# Side-chain requirements of a minibinder against a RelE/ParE family toxin

The target is a type II toxin-antitoxin system RelE/ParE family toxin from Cyanophyceae.

Target sequence: MTMPAVRFLPEAVEDLLETQRWYGRLEPALARDFAEAVAVAVERIRRDPRSFPLIHGEIRRLVLRQFPYAVYFREQSAEILVIALHGRQNPRRWQQRT

Starting minibinder sequence: SIEEARKRALEKYKKALSEADTESNLNFVAVLGQLRLGKFLTEEQKEEARKFVEEQFEKLRSQ

The predicted pose of the binder on its target:
């Protein structure tokens, strides 16, 4: 069985880099820890995307274990589309993205 | 040395980029690489990587 490809929307990339930059300003080690948390999260999504709850329409959510952020994604044509990384205080910003 | 470690990291990254055989896989490798290495590589090395990513996309699109 071939594991699905993962693709990031440009806005999701921006979310990731901005958040990492913010943590890096607090402590350089946090930027590294954040990057690894995202990498682990994306691999979990890739292995079993349907184990994560639907939160709106086809969008599923993974909450990072060590950071107050969630990864938003959906399945599309045998690939996984990551649409946002978002703090829990603003849960609906991602609805404006495709 | 840190310079040698940076060179090894850049070379590993470029190898992974060159092995991506679809645009989606290339996007995936590039995004994770930016996240993992963006604070480690020099600005010159980041520019080299960015150009290489663009070259890999062009290669895939020309097939």

All structures and mutational effects described here come from computation, and none is an experimental measurement.

## The helical contact at target Ala39

The first variant carries Leu32→Ile. In the starting design, Leu32 lies in the binder's second helix, as do all the positions mutated below, and packs against Ala39 in a helix of the target. The variant is predicted to bind better and becomes the parent, the best design so far and the one on which further mutations are made. Ile32 rests on the same alanine, so no new partner explains the gain. Isoleucine has the size and nonpolar character of leucine but branches closer to the backbone, which may fit the small methyl group of Ala39 more closely.

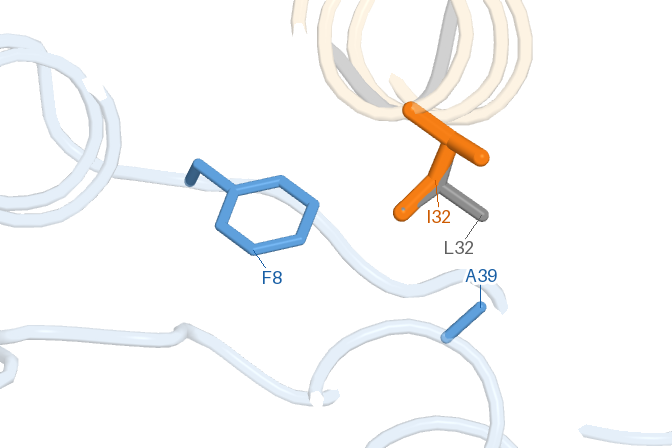
Leu32→Ile near target Phe8 and Ala39, with the old side chain in gray, the new one in orange and target residues in blue. Dashes in these pictures mark polar contacts in a single prediction; the description keeps to bonds found in a majority of the models.

Ile32→Thr alters the same contact with target Ala39. This variant ranks far worse, and no reliable bound arrangement is obtained for it. Threonine keeps the branch at the β-carbon but is shorter and carries a hydroxyl group. Branching alone is evidently insufficient, and the site probably needs the larger hydrocarbon surface that both leucine and isoleucine supply. The parent keeps Ile32.

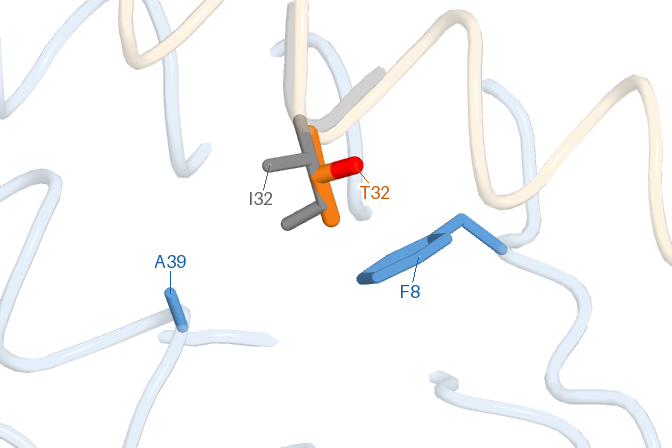
Ile32→Thr, shown with target Phe8 and Ala39.

## The strand edge and the neighboring helices

Asn27→Leu/Leu35→Pro changes two different kinds of contact. The binder's Asn27 forms a hydrogen bond with the backbone of Phe8, in a target strand. Its Leu35 lies against target Leu16, Gln20, Ala35 and Val38, and also makes a backbone hydrogen bond to Gln20. The pair is predicted to be highly damaging, and the binder can no longer be placed with confidence. Either mutation could be responsible: a leucine side chain cannot form the hydrogen bond, while proline offers less packing surface and tends to distort a helix.

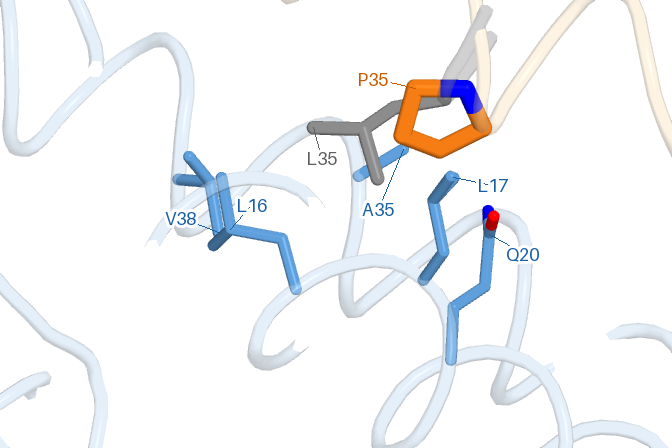
Leu35→Pro, laid onto the parent's pose, with target Leu16, Leu17, Gln20, Ala35 and Val38.

In Asn27→Ser/Arg36→Lys, the binder residues replaced are the hydrogen-bond partner of target Phe8 and an arginine that forms a salt bridge with target Glu36. The variant is predicted to bind much worse and has no well-defined pose. Both mutations preserve the general chemistry, one polar and the other positive, so geometry may be what matters. Serine could be too short to reach the strand, and lysine lacks the broad guanidinium group with which arginine engages a carboxylate. Their effects cannot be separated here.

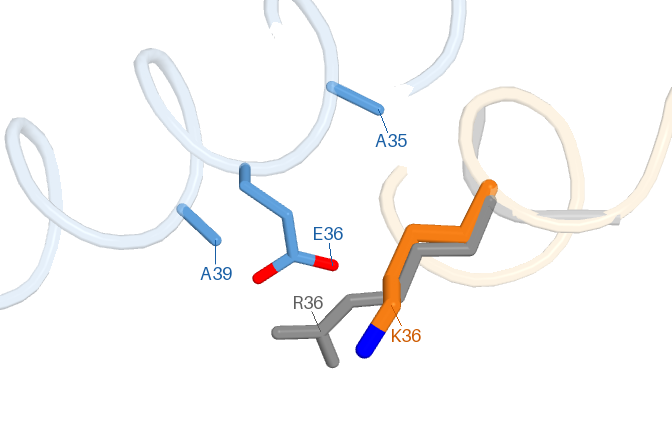
Arg36→Lys, laid onto the parent's pose, with target Ala35, Glu36 and Ala39.

Ser24→Arg replaces a small binder residue that sits against target Arg7 and forms a hydrogen bond with target Glu79, both in strands. The variant ranks far below the parent, with no dependable model of the complex. Although arginine could in principle pair with Glu79, it also brings a long, positively charged side chain next to Arg7. Crowding is a plausible cause, perhaps compounded by charge repulsion.

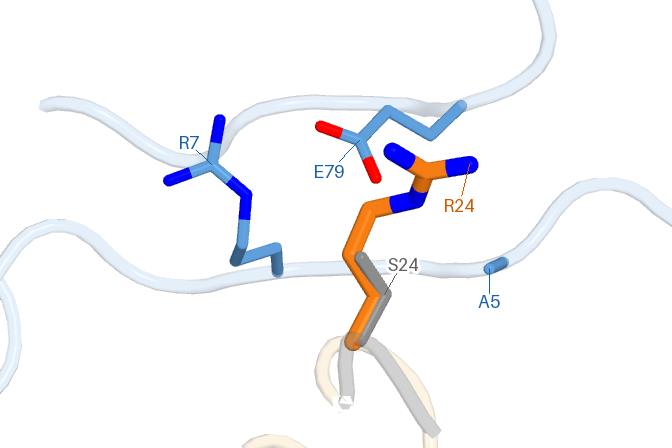
Ser24→Arg, laid onto the parent's pose, with target Ala5, Arg7 and Glu79.

Phe28→Met removes an aromatic ring that, in the parent, packs against target Val6 and Phe8 on the strand and Val42 and Arg46 on a helix. The modelled interaction gets much stronger, and this variant becomes the parent, carrying Met28 together with Ile32. Methionine keeps the contacts with Val6, Val42 and Arg46, gives up Phe8 and reaches Ala5 in the adjoining loop. Its slender, flexible side chain probably follows the surface between strand and helix more easily than a rigid ring does.

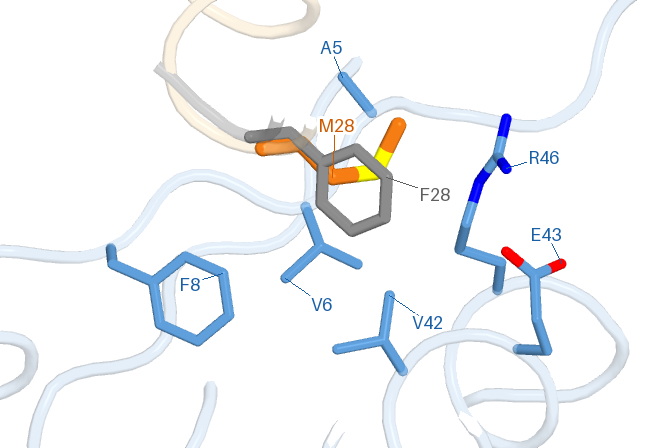
Phe28→Met among target Ala5, Val6, Phe8, Val42, Glu43 and Arg46.

The next variant is Asn27→Met/Leu35→Met. In the current parent, Asn27 touches target Arg7 as well as bonding to the Phe8 backbone, and Leu35 still lies among Leu16, Gln20, Ala35 and Val38. The two mutations together are predicted to impair binding severely, leaving the binder's placement uncertain. Methionine at position 27 cannot reproduce the amide's hydrogen bond, and at position 35 it stays nonpolar but changes the shape of the packing group. The loss at position 27 might be enough, so this result does not establish how methionine alone would fare at 35.

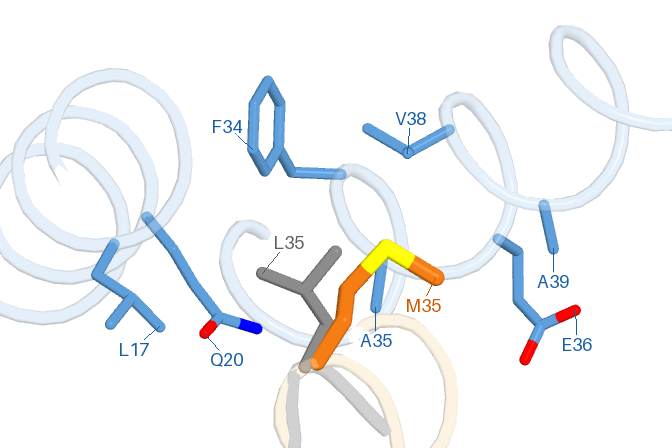
Leu35→Met, laid onto the parent's pose, with target Leu17, Gln20, Phe34, Ala35, Glu36, Val38 and Ala39.

Ser24→Thr adds one methyl group to the binder serine that contacts target Arg7 and Glu79. The variant ranks far worse and yields no trustworthy pose. Threonine retains the hydroxyl and adds no charge, so neither the loss of a bonding group nor repulsion accounts for this result. The likelier reading is that the binder's helix passes very close to the target here, leaving no room even for a small branch.

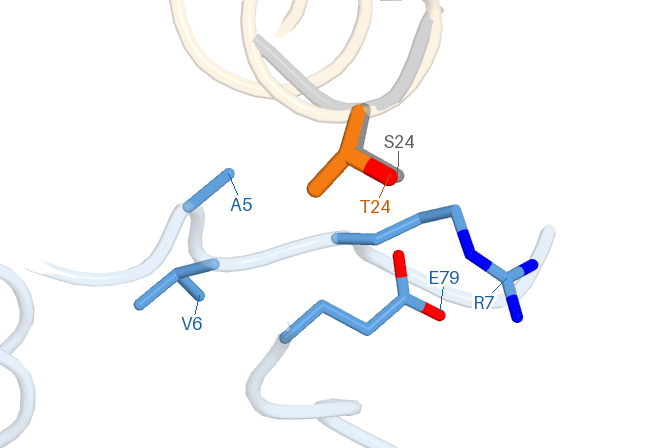
Ser24→Thr, laid onto the parent's pose, with target Ala5, Val6, Arg7 and Glu79.

Asn27→Gln lengthens by one methylene group the binder side chain that touches target Arg7 and bonds to the backbone of Phe8. Predicted binding is much worse, and the complex cannot be modelled with confidence. Because the amide is preserved and nothing else changes, the position appears to require a particular reach. A backbone partner has little freedom to move toward a displaced amide. This sensitivity could also account for the three double mutants that lack Asn27, although it does not show that their other mutations are harmless.

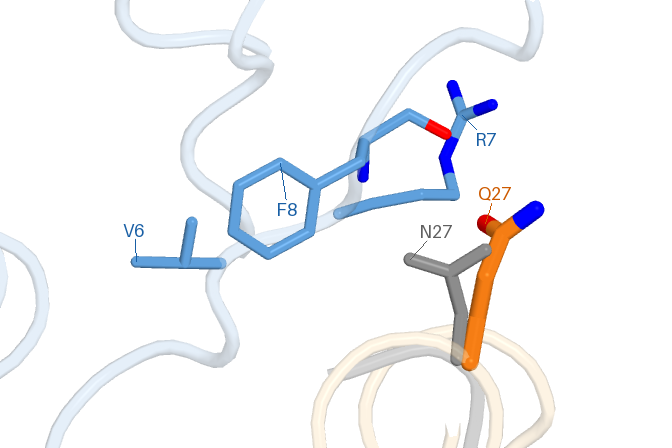
Asn27→Gln, laid onto the parent's pose, with target Val6, Arg7 and Phe8.

With Ser24→Trp, a large aromatic group takes the place of the serine beside target Arg7 and Glu79. The mutation is predicted to be very damaging, and no convincing bound arrangement emerges. Tryptophan can stack against arginine where space allows, but that space seems to be lacking. Arginine, threonine and tryptophan differ widely in chemistry, and their shared feature of being larger than serine points to a steric limit.

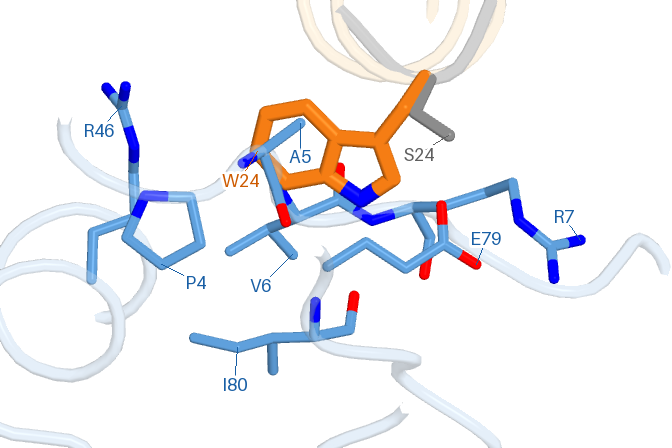
Ser24→Trp, laid onto the parent's pose, with target Pro4, Ala5, Val6, Arg7, Arg46, Glu79 and Ile80.

## The center and margins of the binding helix

Val31→Ile enlarges a binder residue near the middle of the interface, where it packs against target Phe8. The variant ranks far worse than the parent and lacks a reliable pose. Both residues are nonpolar and β-branched, and they differ by a single methylene group. Valine may already fill the available space, so that a longer side chain would hold the helix away from its other contacts.

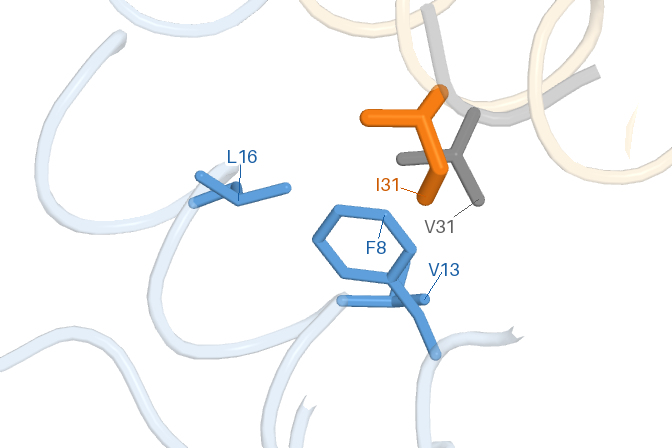
Val31→Ile, shown with target Phe8, Val13 and Leu16.

Ser24→Gly/Lys39→Pro alters both ends of the binding segment. The binder's Ser24 contacts target Arg7 and Glu79, whereas its Lys39 has no consistent partner on the target. The combination is predicted to improve binding, and both mutations pass into the new parent. Gly24 only grazes Ala5, Val6, Arg7 and Glu79, while Pro39 makes a new packing contact with target Gln20. Removing the serine side chain may ease a close approach, and proline may contribute through its contact or by shaping the local backbone. Neither mutation is examined alone, so the gain belongs to the pair. In this combination, at least, the serine's hydrogen bond to Glu79 is dispensable.

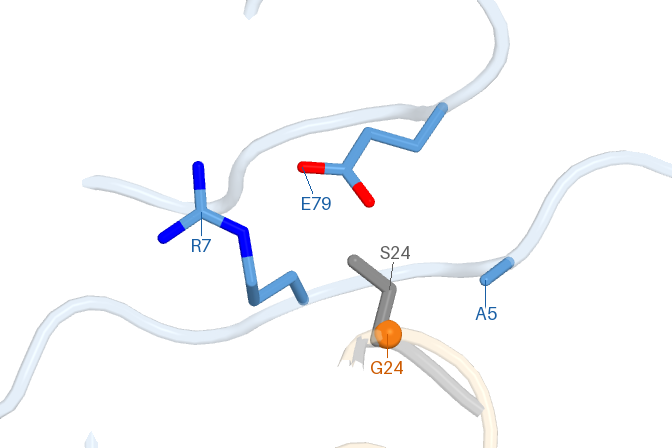
Ser24→Gly, shown with target Ala5, Arg7 and Glu79.

## The surface between target Val6 and Arg46

Met28→Phe restores the original binder residue in place of the methionine that contacts target Ala5, Val6, Val42 and Arg46. The modelled interaction gets weaker, and the parent keeps Met28. The ring packs against Val6, Val42 and Arg46 but does not reach Ala5. The preference for methionine therefore persists with Gly24 and Pro39 present, supporting the inference that an adaptable side chain suits this surface.

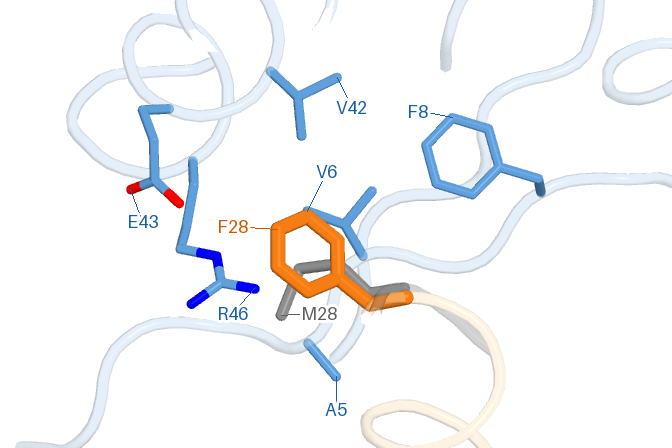
Met28→Phe among target Ala5, Val6, Phe8, Val42, Glu43 and Arg46.

Met28→Glu puts a negative charge where the methionine lies against target Ala5, Val6, Val42 and Arg46. The mutation is predicted to be tolerated: the variant ranks about level with the parent and does not replace it. Glu28 still packs on Val6, forms a hydrogen bond to that residue's backbone and makes a salt bridge with Arg46. It loses the packing with Ala5 and Val42, however, and sits near the like charge of target Glu43. These gains and costs probably offset each other. Glutamate shares methionine's flexible, unbranched stem, which may explain why two chemically different residues fit the same site.

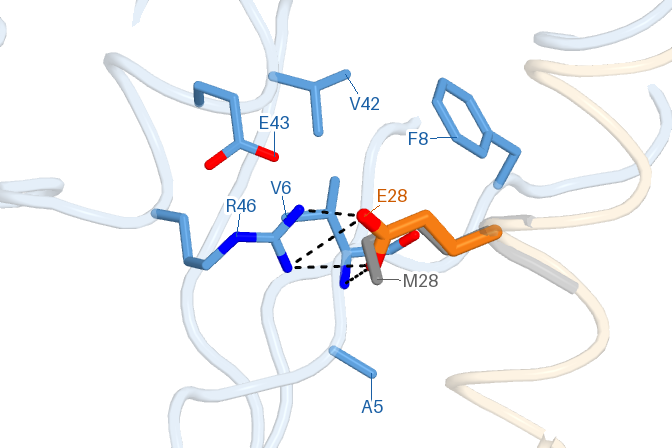
Met28→Glu among target Ala5, Val6, Phe8, Val42, Glu43 and Arg46.

## Contacts near target Ala5, Phe8 and Leu16

Asn25→His/Leu35→Arg combines a peripheral mutation with one in a well-packed site. The binder's Asn25 only brushes target Ala5, whereas Leu35 contacts Leu16, Gln20, Ala35 and Val38. The variant is predicted to bind far worse, and its position on the target is unresolved. Introducing a long, charged side chain among mostly nonpolar residues is the more obvious explanation, but a contribution from His25 cannot be excluded.

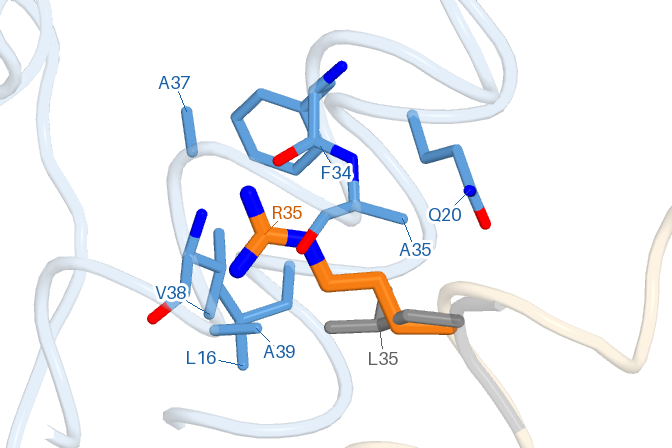
Leu35→Arg, laid onto the parent's pose, with target Leu16, Gln20, Phe34, Ala35, Ala37, Val38 and Ala39.

Val31→Tyr places an aromatic residue at the binder position that packs against target Phe8. This variant ranks much worse, with no credible pose from which to read new contacts. Two rings can interact favorably if there is room for both. Taken with the isoleucine result, the outcome suggests that this site does not accommodate side chains larger than valine.

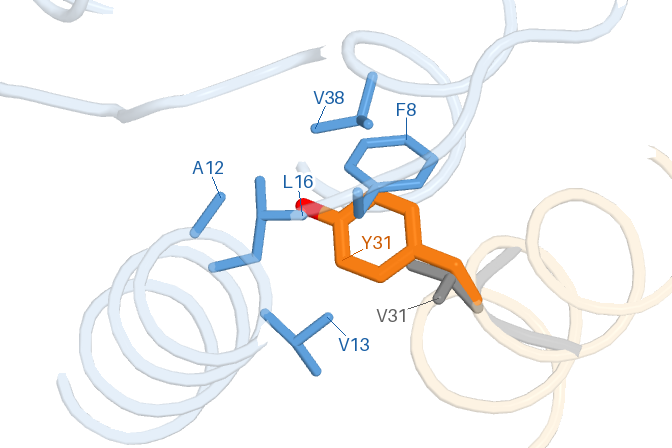
Val31→Tyr, laid onto the parent's pose, with target Phe8, Ala12, Val13, Leu16 and Val38.

Met28→Ile exchanges the binder's contact residue for target Ala5, Val6, Val42 and Arg46 for a branched one of similar size. The modelled interaction gets much weaker. Ile28 retains Val6 and Arg46 but loses Ala5 and Val42. Elsewhere, the binder's Ile32 gains a contact with target Val38 and its Asn27 no longer packs on Arg7, which suggests that the helix shifts. Bulk close to the backbone and a shorter reach probably prevent isoleucine from following the path open to methionine and glutamate.

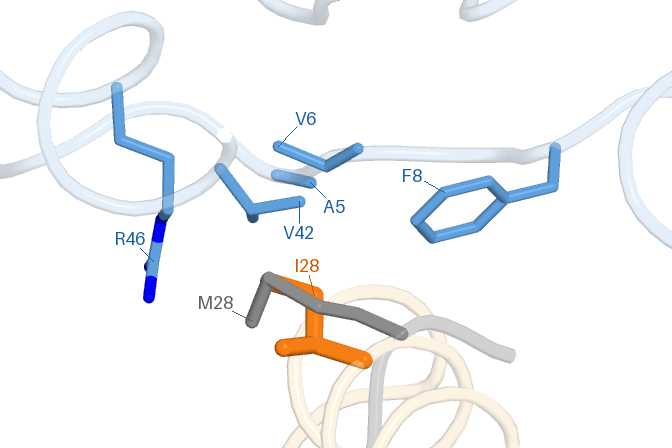
Met28→Ile among target Ala5, Val6, Phe8, Val42 and Arg46.

## The interface as a whole

The best design is the parent carrying Ser24→Gly/Phe28→Met/Leu32→Ile/Lys39→Pro. It ranks far better than the starting design, and its interface is predicted with confidence.

Its sequence is: SIEEARKRALEKYKKALSEADTEGNLNMVAVIGQLRLGPFLTEEQKEEARKFVEEQFEKLRSQ

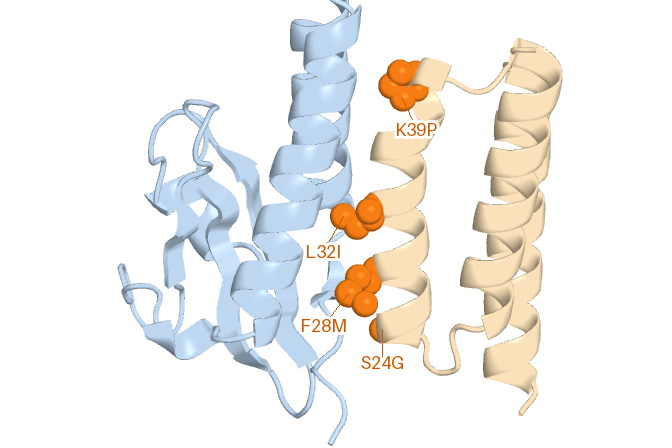
The whole final complex, with the target in pale blue, the binder in pale orange and the side chains that differ from the start as orange spheres.

The predictions favor a binder helix that lies closely along the target's Val6 to Phe8 strand and the adjacent helices. On the strand side, they favor asparagine at binder position 27 for its hydrogen bond to the Phe8 backbone, and a compact valine at 31 against the Phe8 side chain. Position 28 does best with a long, flexible, unbranched residue between target Val6 and Arg46, either methionine or, about equally, glutamate. Position 24 should stay very small, with glycine favored in combination with Pro39, which packs on target Gln20.

On the helical side, the predictions favor isoleucine at binder position 32 against target Ala39. The best design also retains Leu35 among target Leu16, Gln20, Ala35 and Val38, Arg36 paired with target Glu36, and Gln34 against target Leu17. Keeping these three is prudent, although none is mutated on its own. The changes to avoid are added bulk at 24 or 31, replacement of Asn27 even by glutamine, a ring or β-branch at 28, and a small polar residue at 32.